# Minibinder contacts on the strand edge and helical face of a transcriptional regulator

The target, a transcriptional regulator from Pseudomonadota: MLDGHLHVGVVPLISPLSGLEYLPLYDEHAQLYCSRGHALFERADGDIAVDEVLAADAVAPSYRLPAEAQARHQELNNSASASDREGMAFLILTGNFIGYLPSHYAADWVAAGMLRPLLPERFHYAIALTIVTRKGRRPNLVLERFLEAVAVS

The starting minibinder, 81 residues long: KPPISLEYDPDEGQLELYIPKSLSKKEQKKFIRLILRVRSNSPAISPINRLKKSPFVVFVGDDDDDYEEVDVDDFGLDEDE

The two are predicted to dock like this:
Amino acid sequence: MLDGHLHVGVVPLISPLSGLEYLPLYDEHAQLYCSRGHALFERADGDIAVDEVLAADAVAPSYRLPAEAQARHQELNNSASASDREGMAFLILTGNFIGYLPSHYAADWVAAGMLRPLLPERFHYAIALTIVTRKGRRPNLVLERFLEAVAVS
Amino acid sequence: KPPISLEYDPDEGQLELYIPKSLSKKEQKKFIRLILRVRSNSPAISPINRLKKSPFVVFVGDDDDDYEEVDVDDFGLDEDE
Repeated sequence: MLDGHLHVGVVPLISPLSGLEYLPLYDEHAQLYCSRGHALFERADGDIAVDEVLAADAVAPSYRLPAEAQARHQELNNSASASDREGMAFLILTGNFIGYLPSHYAADWVAAGMLRPLLPERFHYAIALTIVTRKGRRPNLVLERFLEAVAVS
Repeated sequence: KPPISLEYDPDEGQLELYIPKSLSKKEQKKFIRLILRVRSNSPAISPINRLKKSPFVVFVGDDDDDYEEVDVDDFGLDEDE
């Protein structure tokens, strides 16, 4: 059988390309974090002013994001950038920068007491994650099995 | 005032820190030390392990064509630890 099969990817929805189909999968939620070495870490949320957070040195991704996520990053005092999620986490963990991370990605660091969210009712966003396939509309049991497996986790 | 930038270069397989030349030598040393501490001190369950284990290089400059690699040993970072 010629392999016209789908290339499956999970991507944020930013600028759809022609010739591709985008199937919604789930929303990835991000919150703003600082690390244990940061001046805000030990402060209760009720004692932290929004303007203090807006003024703190922040790290933003160097890659493009959907408009809502981009606006949340752009309102911060960005003095650092990172080229991927691991670099974002790396700079936040220095204690010198605040920054957004997906909450599921940050969870182990939060449980370990190394990161904490800052004013999460104000500083959060969601990115729609989609499955990207080539237009071709073939029935695909492999994709159904994949979606079932992702939904369980 | 360009920001500092932390990048992973998959072609070279290395972690790259880009520091603006406008930062004082003291500030440059501060950021290099902070990165080195995260590399040594993060828990083993950390998803940043690739960045911890990759070769680490530092570049100093003030625009894309002006960055030059610097020798981390020239910053005297061992004296504080």

The site combined an exposed target strand around S81, a hydrophobic face built from F90, L91, L93 and F97, and a rim carrying acidic D84 and E86 and aromatic Y105 and W109. The binder paired its first strand with the target's, laid its first helix across F90, and reached the rim with a loop and a second helix. In the contacts described here, residues numbered 77 and above belong to the target, and all mutations are in the binder.

All structures and effects came from computational prediction, and none was confirmed by experiment. Each step mutated the parent, meaning the best design up to that point.

## The hydrophobic face and the paired strand

Step 1 was V38→L + I48→Y + L51→R. All three original side chains touched target F90, and I48 also reached W109. Predicted affinity decreased sharply. L38 kept the valine's partners, but Y48 lost W109 and R51 made no lasting contact. A charge at a hydrophobic position was a plausible cost, though the mutations could not be separated.

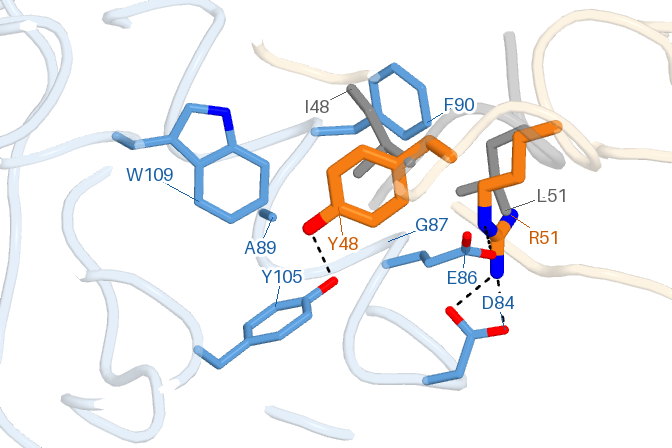
I48→Y + L51→R near target E86, F90 and W109, with old side chains gray, new ones orange and target residues blue. Each close-up shows one of several predicted models, with close polar atoms joined by dashes; some don't hold up in repeat predictions, and the text doesn't count them.

In step 2, L6→Y + E7→Q + P47→F replaced a leucine lying against target G87, F90 and L91, a glutamate beside S83, and a proline on Y105 and W109. The result was a decrease in predicted affinity. Y6 preserved the backbone pairing but lost L91, Q7 only grazed S83, and F47 traded Y105 for D108. The larger rings may have fitted less well.

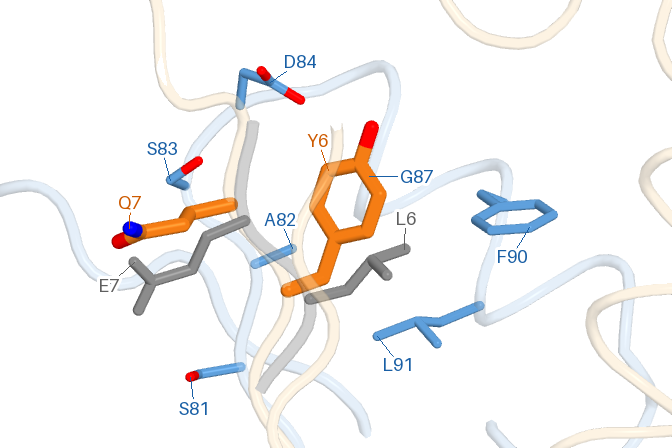
L6→Y + E7→Q beside target S83, G87, F90 and L91.

Step 3, I4→V + V38→I, altered a strand residue touching target A80 and F97 and a helix residue touching F90, L93 and T94. Predicted affinity decreased greatly. The binder could not be placed reliably, so no contacts were available to explain why such small changes cost so much.

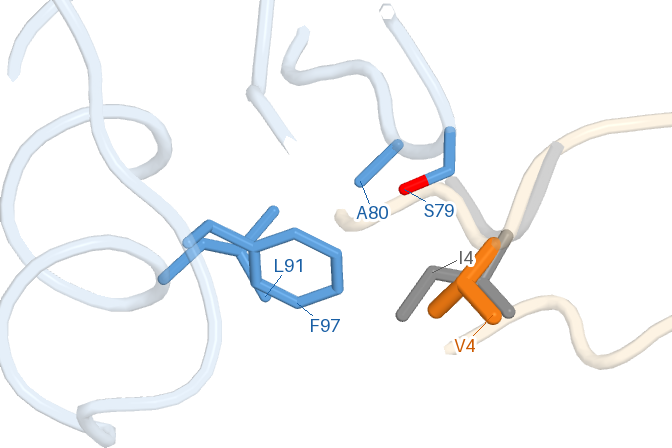
I4→V with target S79, A80, L91 and F97.

## The loop near W109 and the strand surface

Step 4 brought E12→K + S42→E. Binder E12 had no persistent partner on the target, and S42 just brushed L93. Predicted affinity increased, and this design became the parent. E42 rested against L93 and hydrogen-bonded to W109, while binder L15 gained contact with F90. Glutamate's reach toward the indole NH offered a likely explanation, although K12, still out of contact, may have contributed through charge.

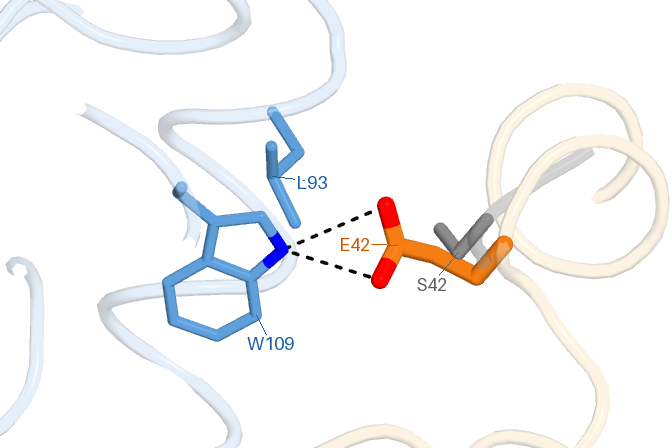
S42→E beside target L93 and W109.

S5→H + I35→A + V72→I followed in step 5. The serine had hydrogen-bonded to target S81, I35 had touched F90, and V72 had no stable contact. This raised predicted affinity, so all three were carried forward. H5 bonded to S81, including its backbone, and lay along S81, A82 and S83. A35 still touched F90, and I72 remained unengaged. The imidazole's wider coverage of the strand may have helped, as may the reduced bulk at position 35.

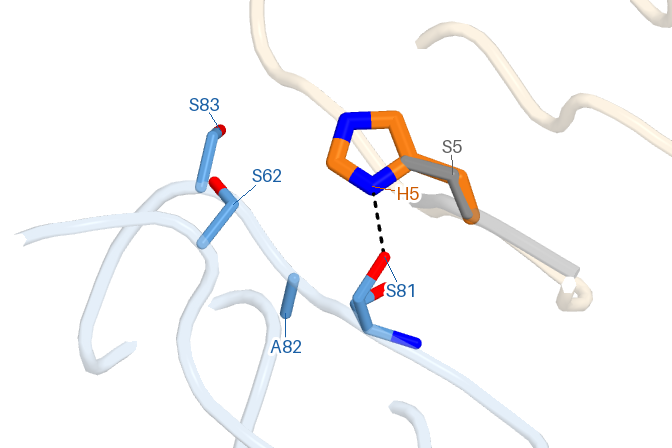
S5→H among target S62, S81, A82 and S83.

## The helices around F90 and their neighbours

Step 6 combined V38→T + R39→L + E42→Q. Binder V38 and R39 both met target F90, while E42 spanned L93 and W109. A large decrease in predicted affinity followed. T38 and L39 kept their predecessors' partners, and Q42 retained the W109 bond but left L93. Burying a threonine hydroxyl could have been costly, as could the loss of binder R50's salt bridge to D84.

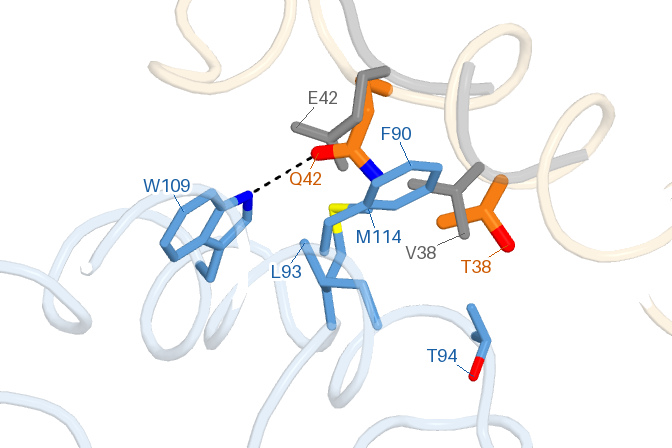
V38→T + E42→Q near target F90, L93, T94 and W109.

In step 7, L15→K + E42→Q + L51→F changed two leucines on target F90 and the glutamate bonded to W109. Predicted affinity decreased steeply. K15 formed a salt bridge with E86 and F51 spread across the helical face, but Q42 disengaged and the binder shifted, losing I4's backbone bond to S79. The new contacts apparently came at the expense of strand pairing.

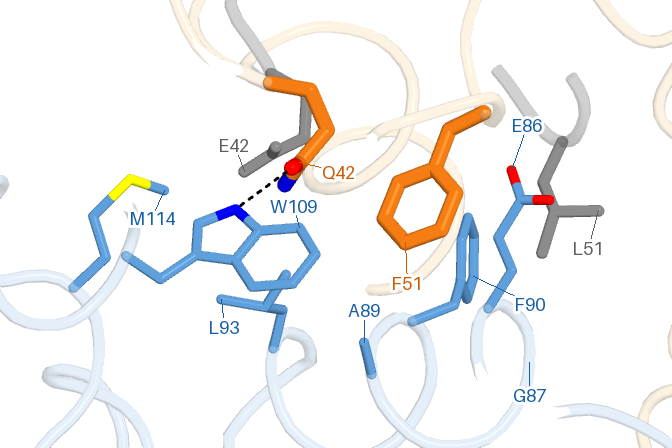
L51→F + E42→Q with target E86, F90, L93 and W109.

Step 8 was I4→V + H5→S + P47→E, at positions that had touched target A80, the S81–S83 stretch, and Y105 and W109, respectively. It produced a large drop in predicted affinity. V4 lost A80, S5 touched only S81, and E47 lost W109, as did the unchanged E42. The backbone bonds at position 4 survived, suggesting that pairing also needed support from side chains.

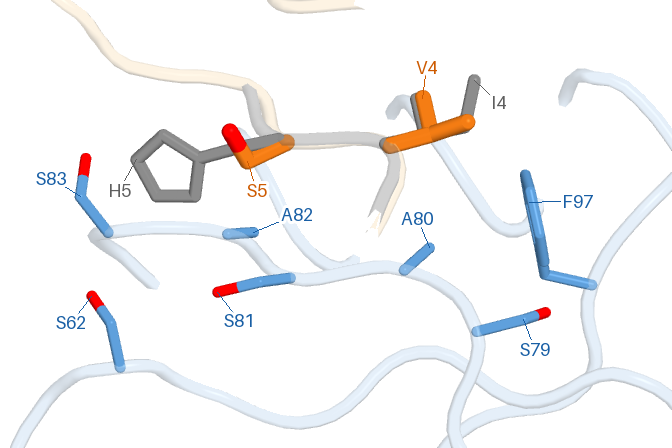
I4→V + H5→S along target S79, A80, S81, A82 and S83.

R39→I + L51→Y, in step 9, replaced two neighbours of target F90, of which the leucine also touched E86. Predicted affinity decreased. I39 stayed on F90, and Y51 added hydrogen bonds to D84 and the G87 backbone. However, binder K30, L34 and E42 lost contacts with N96, T94 and L93, respectively, perhaps because the helix adjusted to the new side chains.

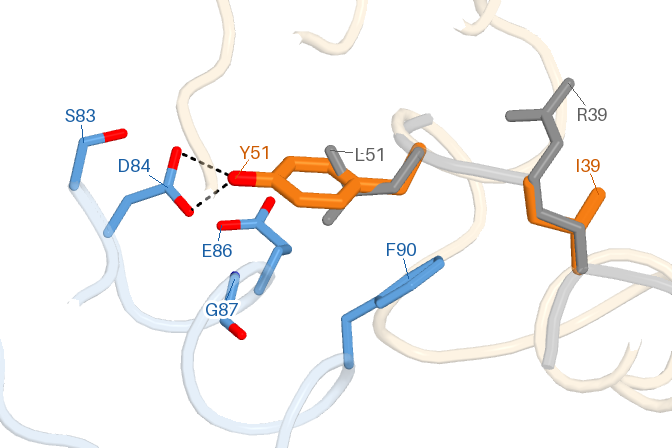
L51→Y + R39→I near target D84, E86, G87 and F90.

Step 10 introduced H5→I + A35→L + E42→P, where the parent had bonded to target S81, touched F90 and bonded to W109. The decrease in predicted affinity was large, and no dependable binding arrangement emerged. Neither isoleucine nor proline could supply the former side-chain hydrogen bonds, but the cause remained uncertain.

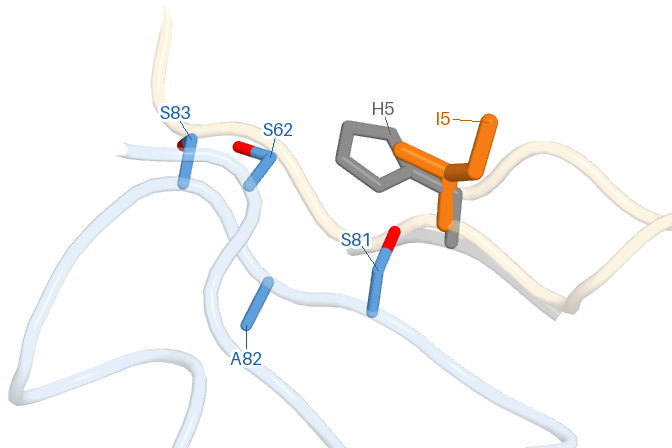
H5→I with target S62, S81, A82 and S83.

For step 11, P3→H + L6→V + R39→Y changed the proline on target A80, the leucine against G87, F90 and L91, and the arginine on F90. Predicted affinity fell substantially. H3 gained a bond to S81, but V6 no longer reached G87 and Y39 scarcely met F90. Looser packing around F90 probably outweighed the added bond.

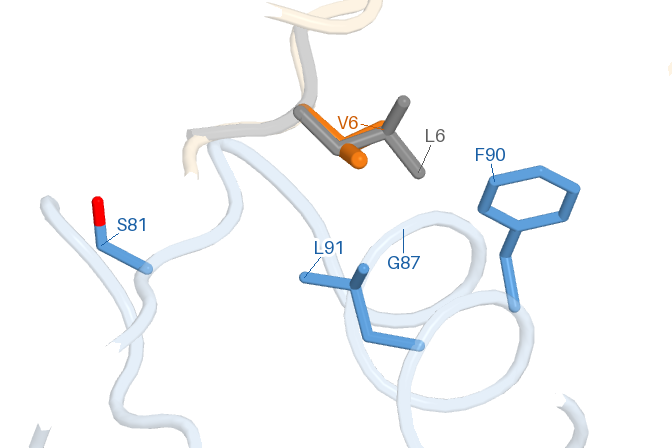
L6→V beside target S81, G87, F90 and L91.

## The acidic rim and the strand's N-terminal end

Step 12 was L15→R + F31→L + L51→F. Both leucines had contacted target F90, and F31 had rested on N96 and F97. Together they decreased predicted affinity. R15 formed salt bridges with D84 and E86, and F51 reached W109, but position 15 left F90 and L31 only skimmed its partners. The new ion pairs seemingly did not repay the lost packing.

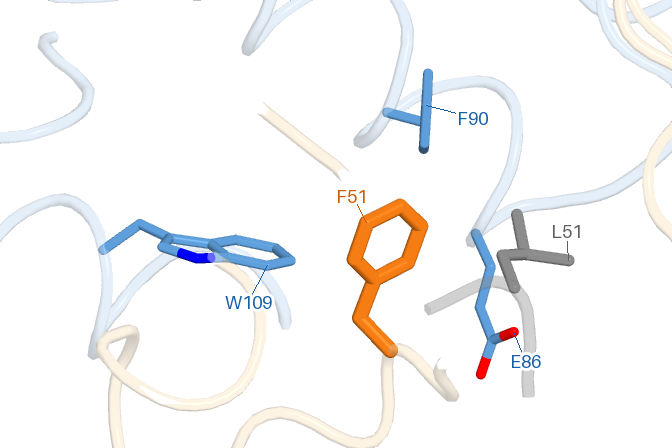
L51→F near target E86, F90 and W109, with the old binder superimposed on the new pose.

In step 13, I48→V + L51→Y altered two residues beside target E86, the first also touching W109 and the second F90. Predicted affinity went down. Y51 repeated its bonds to D84 and G87, while V48 lost W109. As in step 9, binder K30 and L34 lost their contacts with N96 and T94, hinting that tyrosine disturbed the first helix, though it was never tested alone.

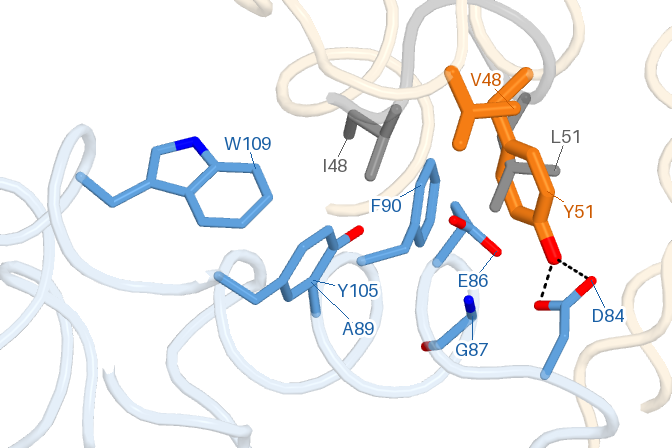
L51→Y + I48→V among target D84, E86, G87, F90 and W109.

Step 14, P3→M + F31→Y, replaced the proline on target A80 and the phenylalanine on N96 and F97. Predicted affinity was essentially unchanged, and the parent was retained. M3 extended along N78–S81, and Y31 kept F97. Either both mutations were tolerated or their effects cancelled.

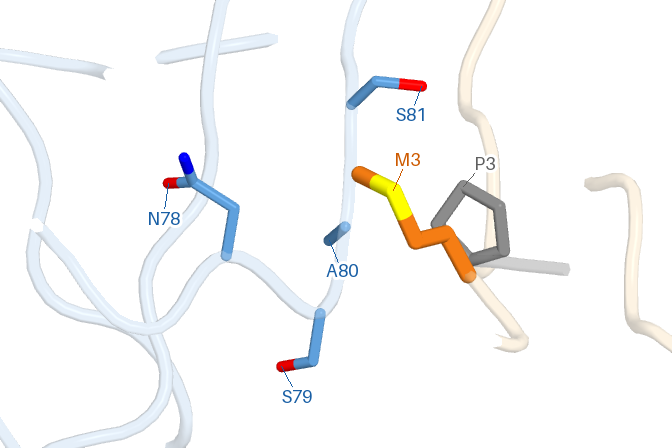
P3→M along target N78, S79, A80 and S81.

I4→M + L15→I made up step 15, where the old side chains had touched target A80 and F90, respectively. Predicted affinity decreased markedly. M4 kept the strand pairing and added F97, but I15 lost F90, and binder K30 and L34 lost contacts with N96 and T94. Both replacements were hydrophobic, so shape probably mattered.

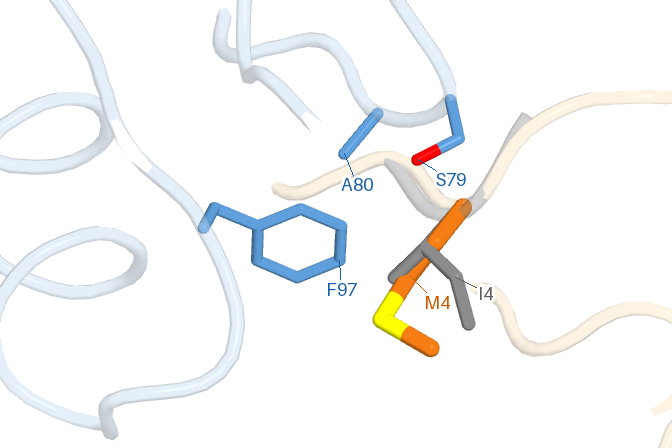
I4→M beside target S79, A80 and F97.

Step 16 applied L15→D + R50→E + L51→Q to the leucines on target F90 and the arginine that bridged D84 and E86. There was a large decrease in predicted affinity. None of the new residues held a stable contact. The likely reasons were lost hydrophobic cover and repulsion between the new carboxylates and the acidic rim.

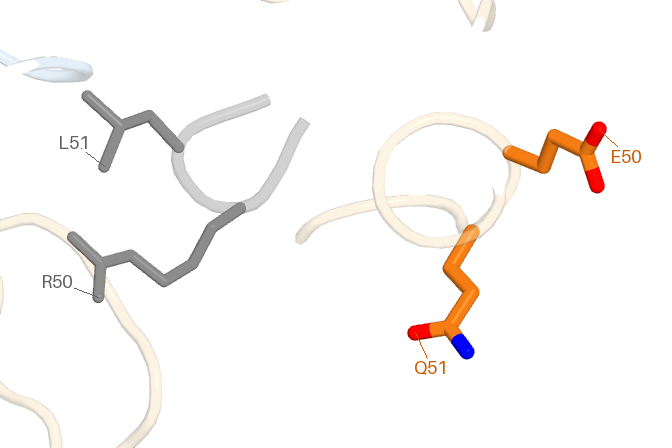
L51→Q + R50→E, with the old binder superimposed on the new pose.

## The whole interface

The best design came from step 5 and carried S5→H + E12→K + I35→A + S42→E + V72→I. Its interface was modelled with confidence, and its predicted affinity was far above that of the starting design.

Its sequence: KPPIHLEYDPDKGQLELYIPKSLSKKEQKKFIRLALRVRSNEPAISPINRLKKSPFVVFVGDDDDDYEEVDIDDFGLDEDE

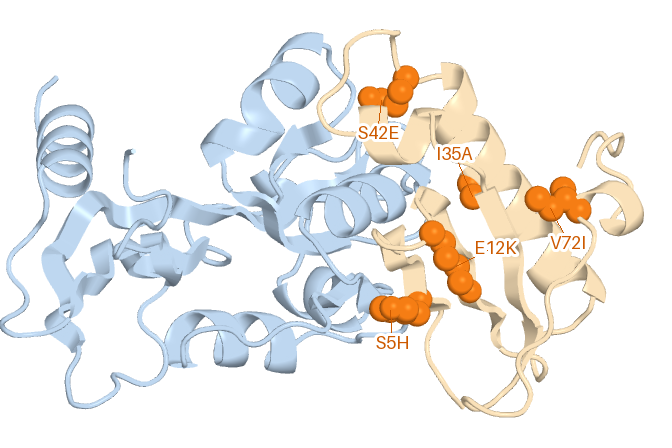
The final complex, with the target pale blue, the binder pale orange and side chains that differ from the start as orange spheres.

The predictions favored a binder strand paired through I4 and L6 with target S79, S81 and S83, with histidine at position 5 adding hydrogen bonds and surface contact. Around target F90 they favored aliphatic side chains, namely binder L6, L15, V38 and L51 with a small A35, alongside R39 and an aromatic residue at 31 against F97. At the rim, the preferred binder offered E42 to W109, P47 and I48 to the aromatic surface, and a positive R50 to D84 and E86.

The predictions disfavored combinations that put charged, polar or aromatic residues in place of binder L6, L15 or L51, reshaped I4 or V38, or brought acids near the acidic rim. Because mutations always came in groups, these preferences remained inferences, but added contacts repeatedly failed to raise predicted affinity when existing pairing or packing was lost.